# A minibinder against a bacterial SGNH esterase domain

The target is a bacterial SGNH hydrolase-type esterase domain-containing protein, possibly just one domain of it. The site comprises its N-terminal segment, a hydrophobic β-strand with the loop that follows, and a helix near the C-terminus.

Target sequence: MLSLPGVLEREKPALLILCHGGNDLLRRLDRQQTANNIRAMIRIARERGIGVILIAVPSPGLALSPAPFYREIAAEMKIPLEEEALTGVLSDGSLRSDYIHPNAAGYRRLALSISALLKEKGAVE

Starting binder, 90 residues: MKEYMYAFAIDEPPEFELVLIVRVTENGEVILKKMDENGEMTETPPFPPNASKKEIIEWLKEQLKKMGLEDLIPLVEILFKPLFGEDDEQ

Predicted starting complex, target first:
Amino acid sequence: MLSLPGVLEREKPALLILCHGGNDLLRRLDRQQTANNIRAMIRIARERGIGVILIAVPSPGLALSPAPFYREIAAEMKIPLEEEALTGVLSDGSLRSDYIHPNAAGYRRLALSISALLKEKGAVE
Amino acid sequence: MKEYMYAFAIDEPPEFELVLIVRVTENGEVILKKMDENGEMTETPPFPPNASKKEIIEWLKEQLKKMGLEDLIPLVEILFKPLFGEDDEQ
């Protein structure tokens, strides 16, 4: 059960910065279902006039790399994607508290990349 | 200037959604909202209008500490700063 759609309907933010799917990837749940859940969240936001930026989560494997479906979703739905920043953070031991959690420095690095993306797309100055 | 609100949503291990919202009302009050692990939203009392950007940021940092979200302080500071205007300068 997802609580985010109800929050979007009630709060109607101007911008949603969505970083979702990490638990599903860690638990190796069905990736098509994971991607479809993210699509549904984005559709709900867009129907309410909410801007969306999608953050790609790395998929576990021999080396961390962004899960491919984030790029597919962003292209299909024509929303901005920050594809590499979280993967870079989680690949750098100085930027994480464990293999799946950025530390404060990691969150700073991620936020700087998202902020740059926001400026590029005209969401902020 | 109308009110503005940004939401940051992440599914955090172990197995809950974190939704963090900063709202600036049309009067300039600041409210931080957080969805808990049960899907319920909690919010701070409004921080008064007419505070400097520096005061707002320091207040946000204290609220995040109270919520146990200290690691997210740099993220909130950087991403939500535009809600408080172009500058710390006005």

The binder's first strand pairs with the target's Leu15–Cys19 strand, while its second helix lies along target Ala104–Ser115. All structures and outcomes here come from computation, not experiment. Each candidate is compared with the parent sequence, the best design up to that point.

## 1. L79K

Binder Leu79, in the second helix, packs against target Ile17, Ala111, Ile114 and Ser115. If the binder takes on L79K, its engagement with the target is expected to be severely impaired. Lysine keeps Ile17 and reaches Leu118 but loses the rest, probably because a charge is poorly accommodated in this largely hydrophobic pocket.

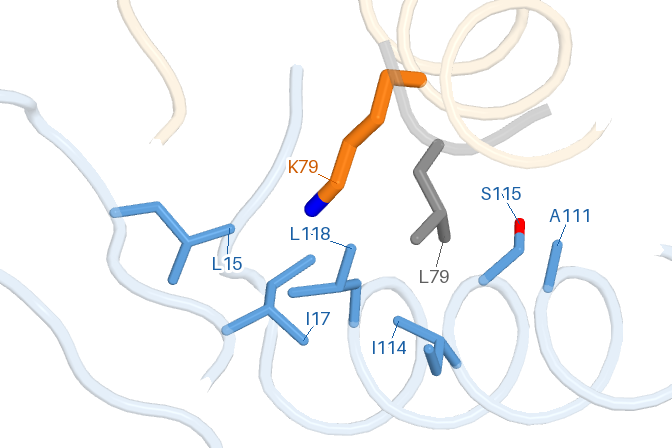
L79K near target Ile17, Ala111 and Ile114, with the old side chain gray, the new one orange and target residues blue. Throughout, dashed lines are the polar contacts of just the one model drawn; the discussion ignores those that don't recur across predictions.

## 2. Y6F

Binder Tyr6, on the first strand, rests on target Leu15 and Val124. Introduced into the binder, Y6F leaves predicted affinity about the same. The ring still covers Leu15 and exchanges Val124 for Ile17, so the hydroxyl appears dispensable.

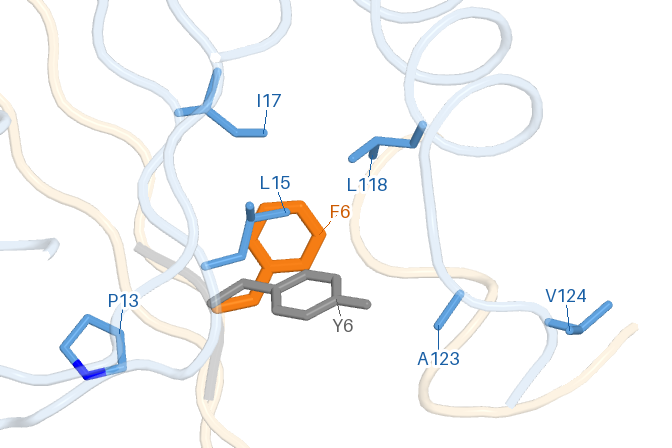
Y6F beside target Leu15, Ile17 and Val124.

## 3. M41L

Binder Met41, on the fourth strand, touches target Val7. The M41L variant is predicted to bind about as well as the parent sequence. Leucine meets target Leu2 and Glu11 instead, apparently an even trade.

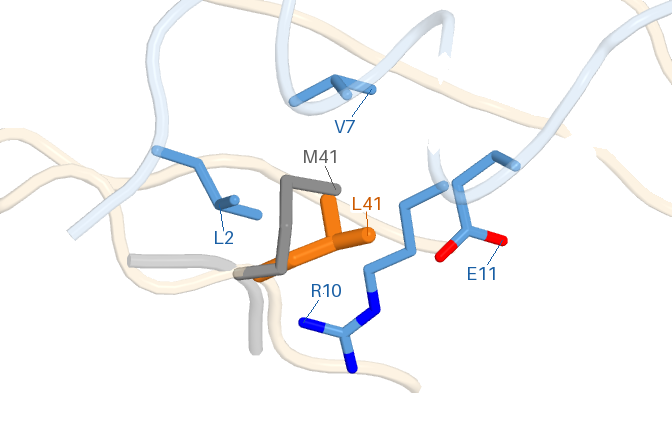
M41L with target Leu2, Val7 and Glu11.

## 4. D11N

Binder Asp11 pairs with target Cys19 through its backbone, packs against His20 and hydrogen-bonds to the Gly21–Asn23 backbone, close to the like charge of Asp24. With D11N, computed binding is essentially unchanged. Asparagine removes the charge but loses the bonds to both glycines, and the effects may cancel.

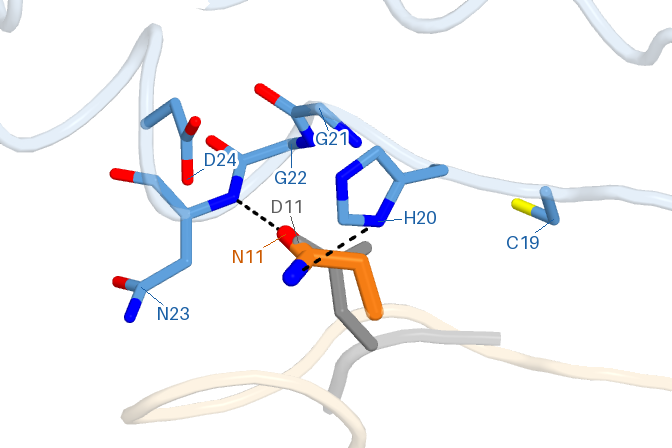
D11N alongside target Cys19 through Asp24.

## 5. P13R

Binder Pro13, in a loop, contacts target Asn23 and Ile100. P13R is expected to leave engagement as it is. Arginine keeps Ile100, forms a salt bridge with Asp98 and hydrogen-bonds to His101, but solvent exposure may make these polar additions worth little.

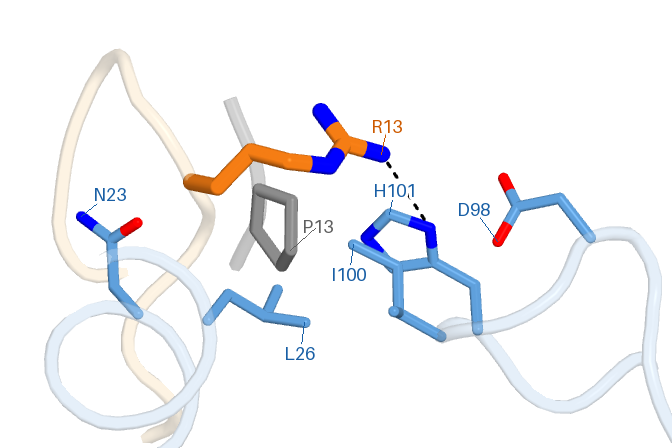
P13R near target Asp98, Ile100 and His101.

## 6. Y6G

This substitution returns to binder Tyr6, which lies over target Leu15 and Val124. Y6G compromises the predicted affinity. Glycine only grazes target Pro13 and Leu15, suggesting a need for side-chain bulk here, and its flexibility may also loosen the strand.

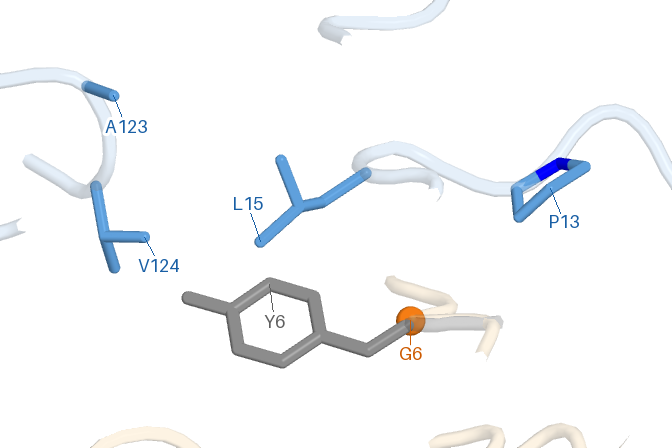
Y6G with target Pro13, Leu15 and Val124.

## 7. E17R

Binder Glu17, on the second strand, touches target Leu2 and hydrogen-bonds to His20 and the backbone of Ser3 and Leu4. The E17R variant is expected to bind about as well as the parent sequence. Arginine makes almost no contact, while binder Met35 and Gly39 pick up target Leu2. The glutamate's bonds seem replaceable.

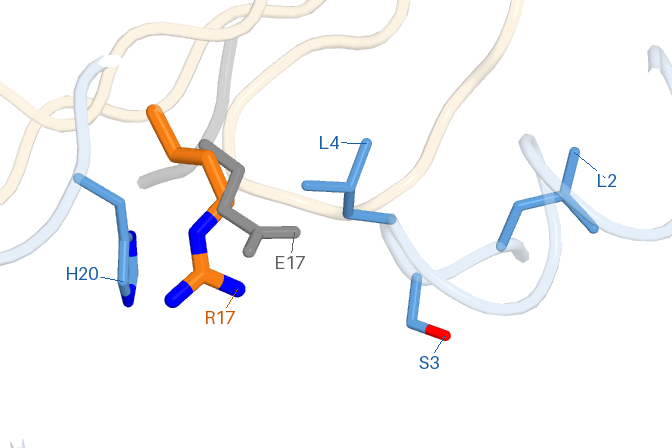
E17R near target Leu2, Ser3, Leu4 and His20.

## 8. Y6M/L75T

Binder Tyr6 covers target Leu15 and Val124, and binder Leu75 sits on Tyr107 and Ala111 of the target helix. With Y6M/L75T, modelled binding is level with the parent sequence. Methionine retains Leu15, so an aromatic ring seems unnecessary. Threonine scarcely reaches Ala111, and the contacts do not explain why that loss is tolerated.

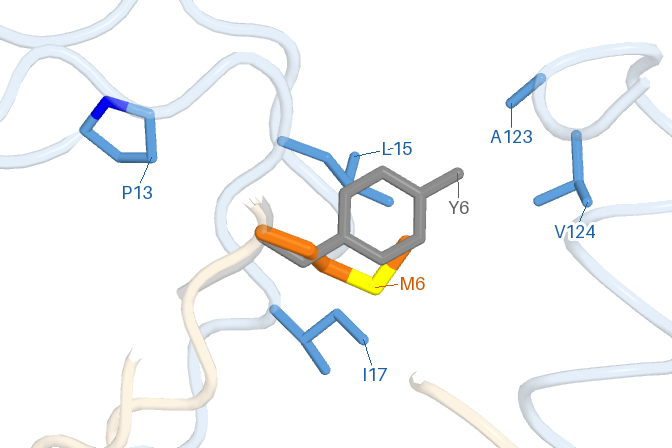
The Y6M substitution beside target Leu15 and Ile17.

## 9. A7Q/D11S

Binder Ala7 touches target Pro13 and pairs with the backbone of Leu15 and Ile17, while binder Asp11 holds target Cys19–Asn23. If the binder takes on A7Q/D11S, engagement is predicted to be preserved. Glutamine loses the Ile17 bond and serine makes only glancing contacts. A new bond from binder Arg23 to the backbone of target Glu11 may partly compensate.

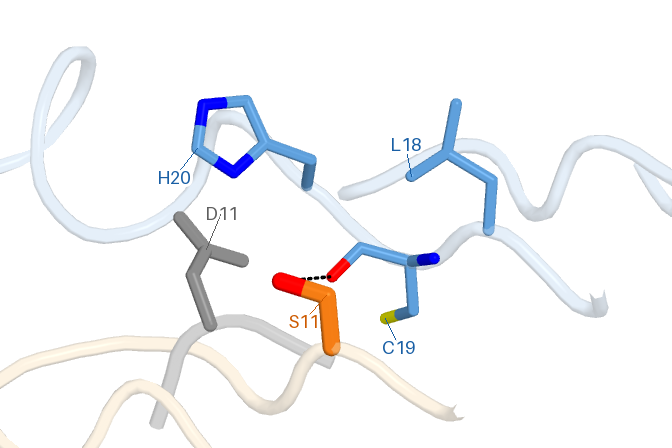
D11S near target Leu18, Cys19 and His20, with the old binder superposed on the new pose.

## 10. E17N/I78S

Binder Glu17 engages the target's N-terminus and His20, and binder Ile78 packs against target Arg108, Ala111 and Leu112. Together, E17N/I78S lowers the predicted affinity. Neither replacement makes much contact. Since arginine at position 17 is tolerated, lost helix packing at 78 is the likelier cause, though it is not tested alone.

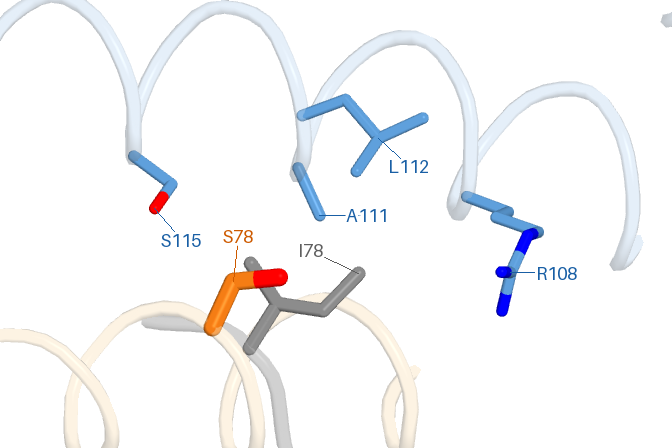
The I78S substitution facing target Arg108, Ala111, Leu112 and Ser115.

## 11. M5H/A7F

Binder Met5 touches target Glu11 and Pro13 and pairs with Ala14, while binder Ala7 touches target Pro13 and pairs with Leu15 and Ile17. The M5H/A7F variant is predicted to bind worse. Histidine shifts its backbone bond to Leu15, and phenylalanine adds target Val7, Leu8 and Leu16, but binder Val19 loses target Leu4. The two rings may crowd the strand pairing.

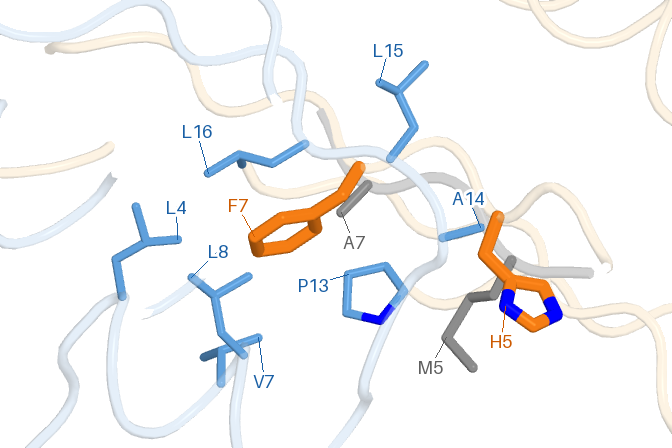
M5H/A7F among target Val7, Leu8 and Pro13–Leu16.

## 12. E12K/L72V

Binder Glu12 hydrogen-bonds to target Tyr107, against which binder Leu72 also packs. With E12K/L72V, computed binding roughly matches the parent sequence. Lysine gives up the hydrogen bond while valine keeps the packing, suggesting that this bond contributes little.

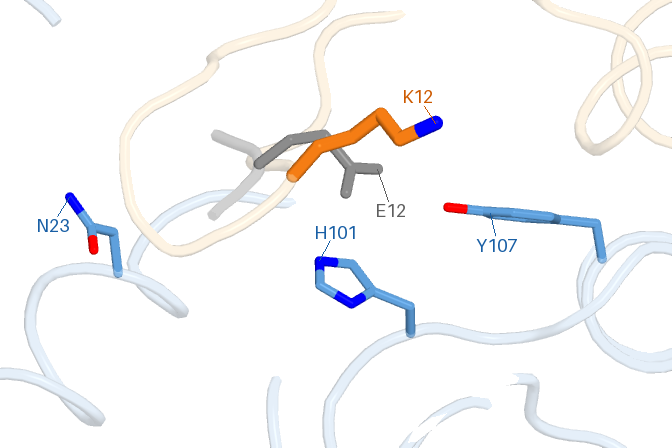
The E12K substitution near target His101 and Tyr107.

## 13. K33L/L72A

Binder Lys33, on the third strand, forms a salt bridge with target Glu11, and binder Leu72 contacts target Tyr107. K33L/L72A is expected to impair engagement. Both new side chains fall largely out of contact, although binder Arg23 takes up a salt bridge with Glu11. Either loss could be responsible.

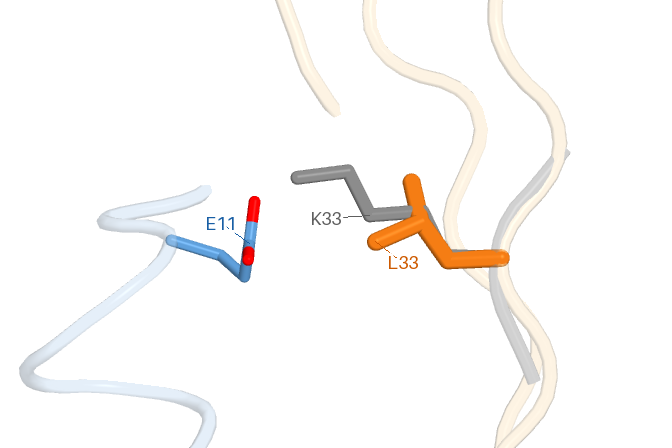
The K33L substitution opposite target Glu11.

## 14. M5S

Binder Met5 lies against target Glu11 and Pro13, its backbone paired with Ala14. Introduced alone, M5S improves the predicted affinity, and this candidate becomes the parent sequence. Serine keeps only the backbone bond, while binder Arg23 gains a salt bridge and a hydrogen bond to target Glu11. The smaller side chain may let this end settle closer, although Arg23 also reaches Glu11 in candidates 9 and 13 without a net gain.

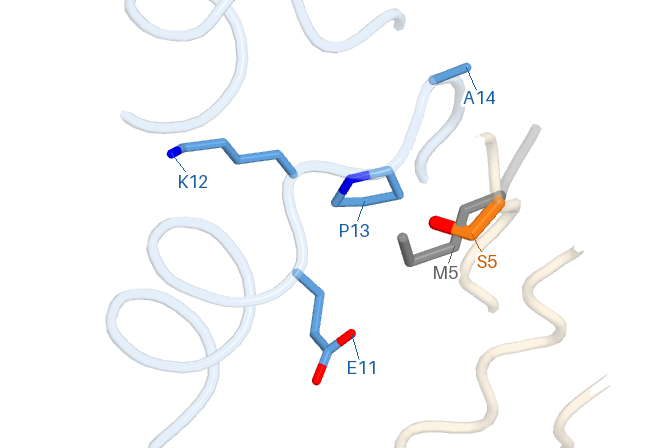
M5S beside target Glu11 through Ala14.

## 15. D11I/P82V

Binder Asp11 still bonds to the target's Gly21–Asn23 backbone near Asp24, and binder Pro82, in the second helix, has no consistent contact. The D11I/P82V variant is predicted to bind better, and both substitutions are carried forward. Isoleucine keeps the Cys19 pairing and packs against target Leu2, Leu4 and His20, while valine reaches target Ser115, Lys119 and Val124. Both add nonpolar packing, and removing proline may steady the helix, but their shares cannot be separated.

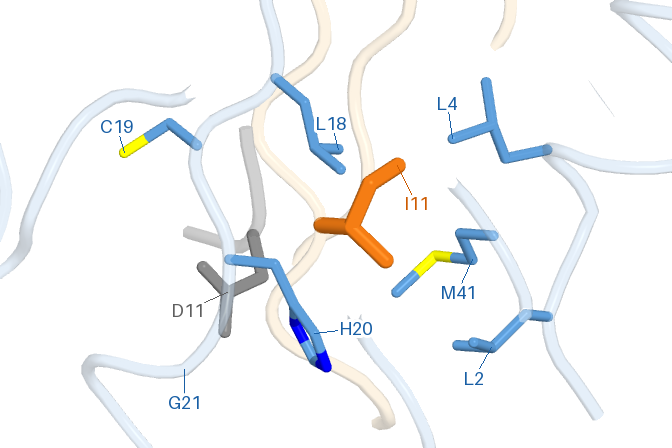
The D11I substitution with target Leu2, Leu4, Cys19 and His20.

## 16. E12L

In the new parent sequence, binder Glu12 has left target Tyr107 and hydrogen-bonds to the backbone of Gly22 and Asn23. With E12L, modelled binding comes out weaker. Leucine merely brushes Tyr107, and binder Glu15 loses target Asn23 and Arg27. Glu12 seems to have inherited the loop contacts of Asp11, which would explain why it was replaceable in candidate 12 but matters now.

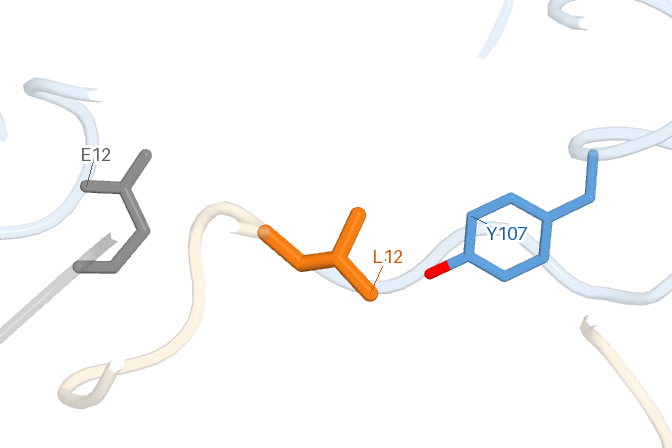
E12L near target Tyr107, with the old binder superposed on the new pose.

## 17. Y6F/E17I

Binder Tyr6 now touches only target Leu15, and binder Glu17 bonds to the backbone of target Ser3 and Leu4. If the binder takes on Y6F/E17I, engagement is expected to be enhanced, and the pair joins the parent sequence. Phenylalanine keeps Leu15, isoleucine has no persistent target contact, and binder Glu12 gains packing on target His20 and Gly21. The contacts offer no clear explanation. Y6F was neutral earlier, so isoleucine's preference for strands may help, but it is not tested alone.

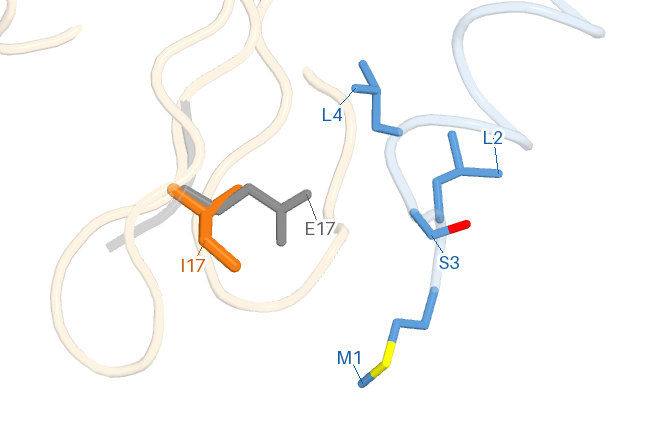
The E17I substitution near target Met1 through Leu4.

## 18. A9D

Binder Ala9 sits within the paired strand, its backbone bonded to target Ile17 and Cys19. A9D sharply reduces the predicted affinity and is dropped. Aspartate keeps the pairing and hydrogen-bonds to target His20, but lies against Leu4 and Leu18. Burying a carboxylate among leucines probably costs far more than that bond repays.

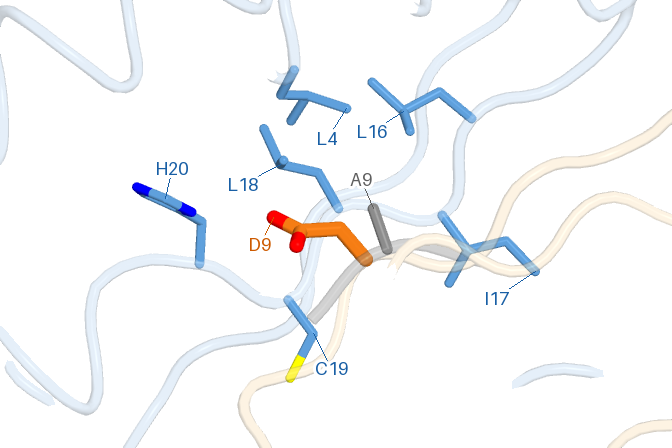
A9D among target Leu4, Leu18 and His20.

## What the target wants from a binder

The best design is candidate 17, which carries M5S/Y6F/D11I/E17I/P82V. It is predicted to bind far better than the starting binder, with a confidently modelled interface.

Final sequence: MKEYSFAFAIIEPPEFILVLIVRVTENGEVILKKMDENGEMTETPPFPPNASKKEIIEWLKEQLKKMGLEDLIPLVEILFKVLFGEDDEQ

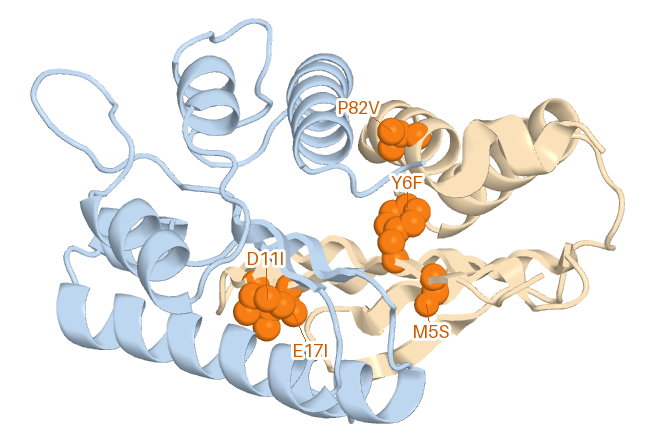
The final complex, with the target pale blue, the binder pale orange and side chains that differ from the start as orange spheres.

The predictions favor a binder strand, positions 5–11, paired with target Ala14–Cys19. Along it they prefer serine at 5, a sizeable hydrophobic residue at 6 to cover target Leu15, and alanine at 9. Isoleucine at 11, favored together with valine at 82, works alongside a glutamate at 12 that bonds to the target's Gly21–Asn23 backbone.

On the binder's second helix, the predictions favor nonpolar side chains at 72, 78, 79 and 82, facing the target helix, with the clearest evidence for Leu79. Binder Arg23 and Lys33 offer positive charge to target Glu11, while position 17 needs no direct contact.

The changes to avoid above all are the charges placed against hydrophobic target surfaces, aspartate at 9 and lysine at 79. The predictions also disfavor glycine at 6, rings at both 5 and 7, and leucine at 12 once that position holds the target's loop.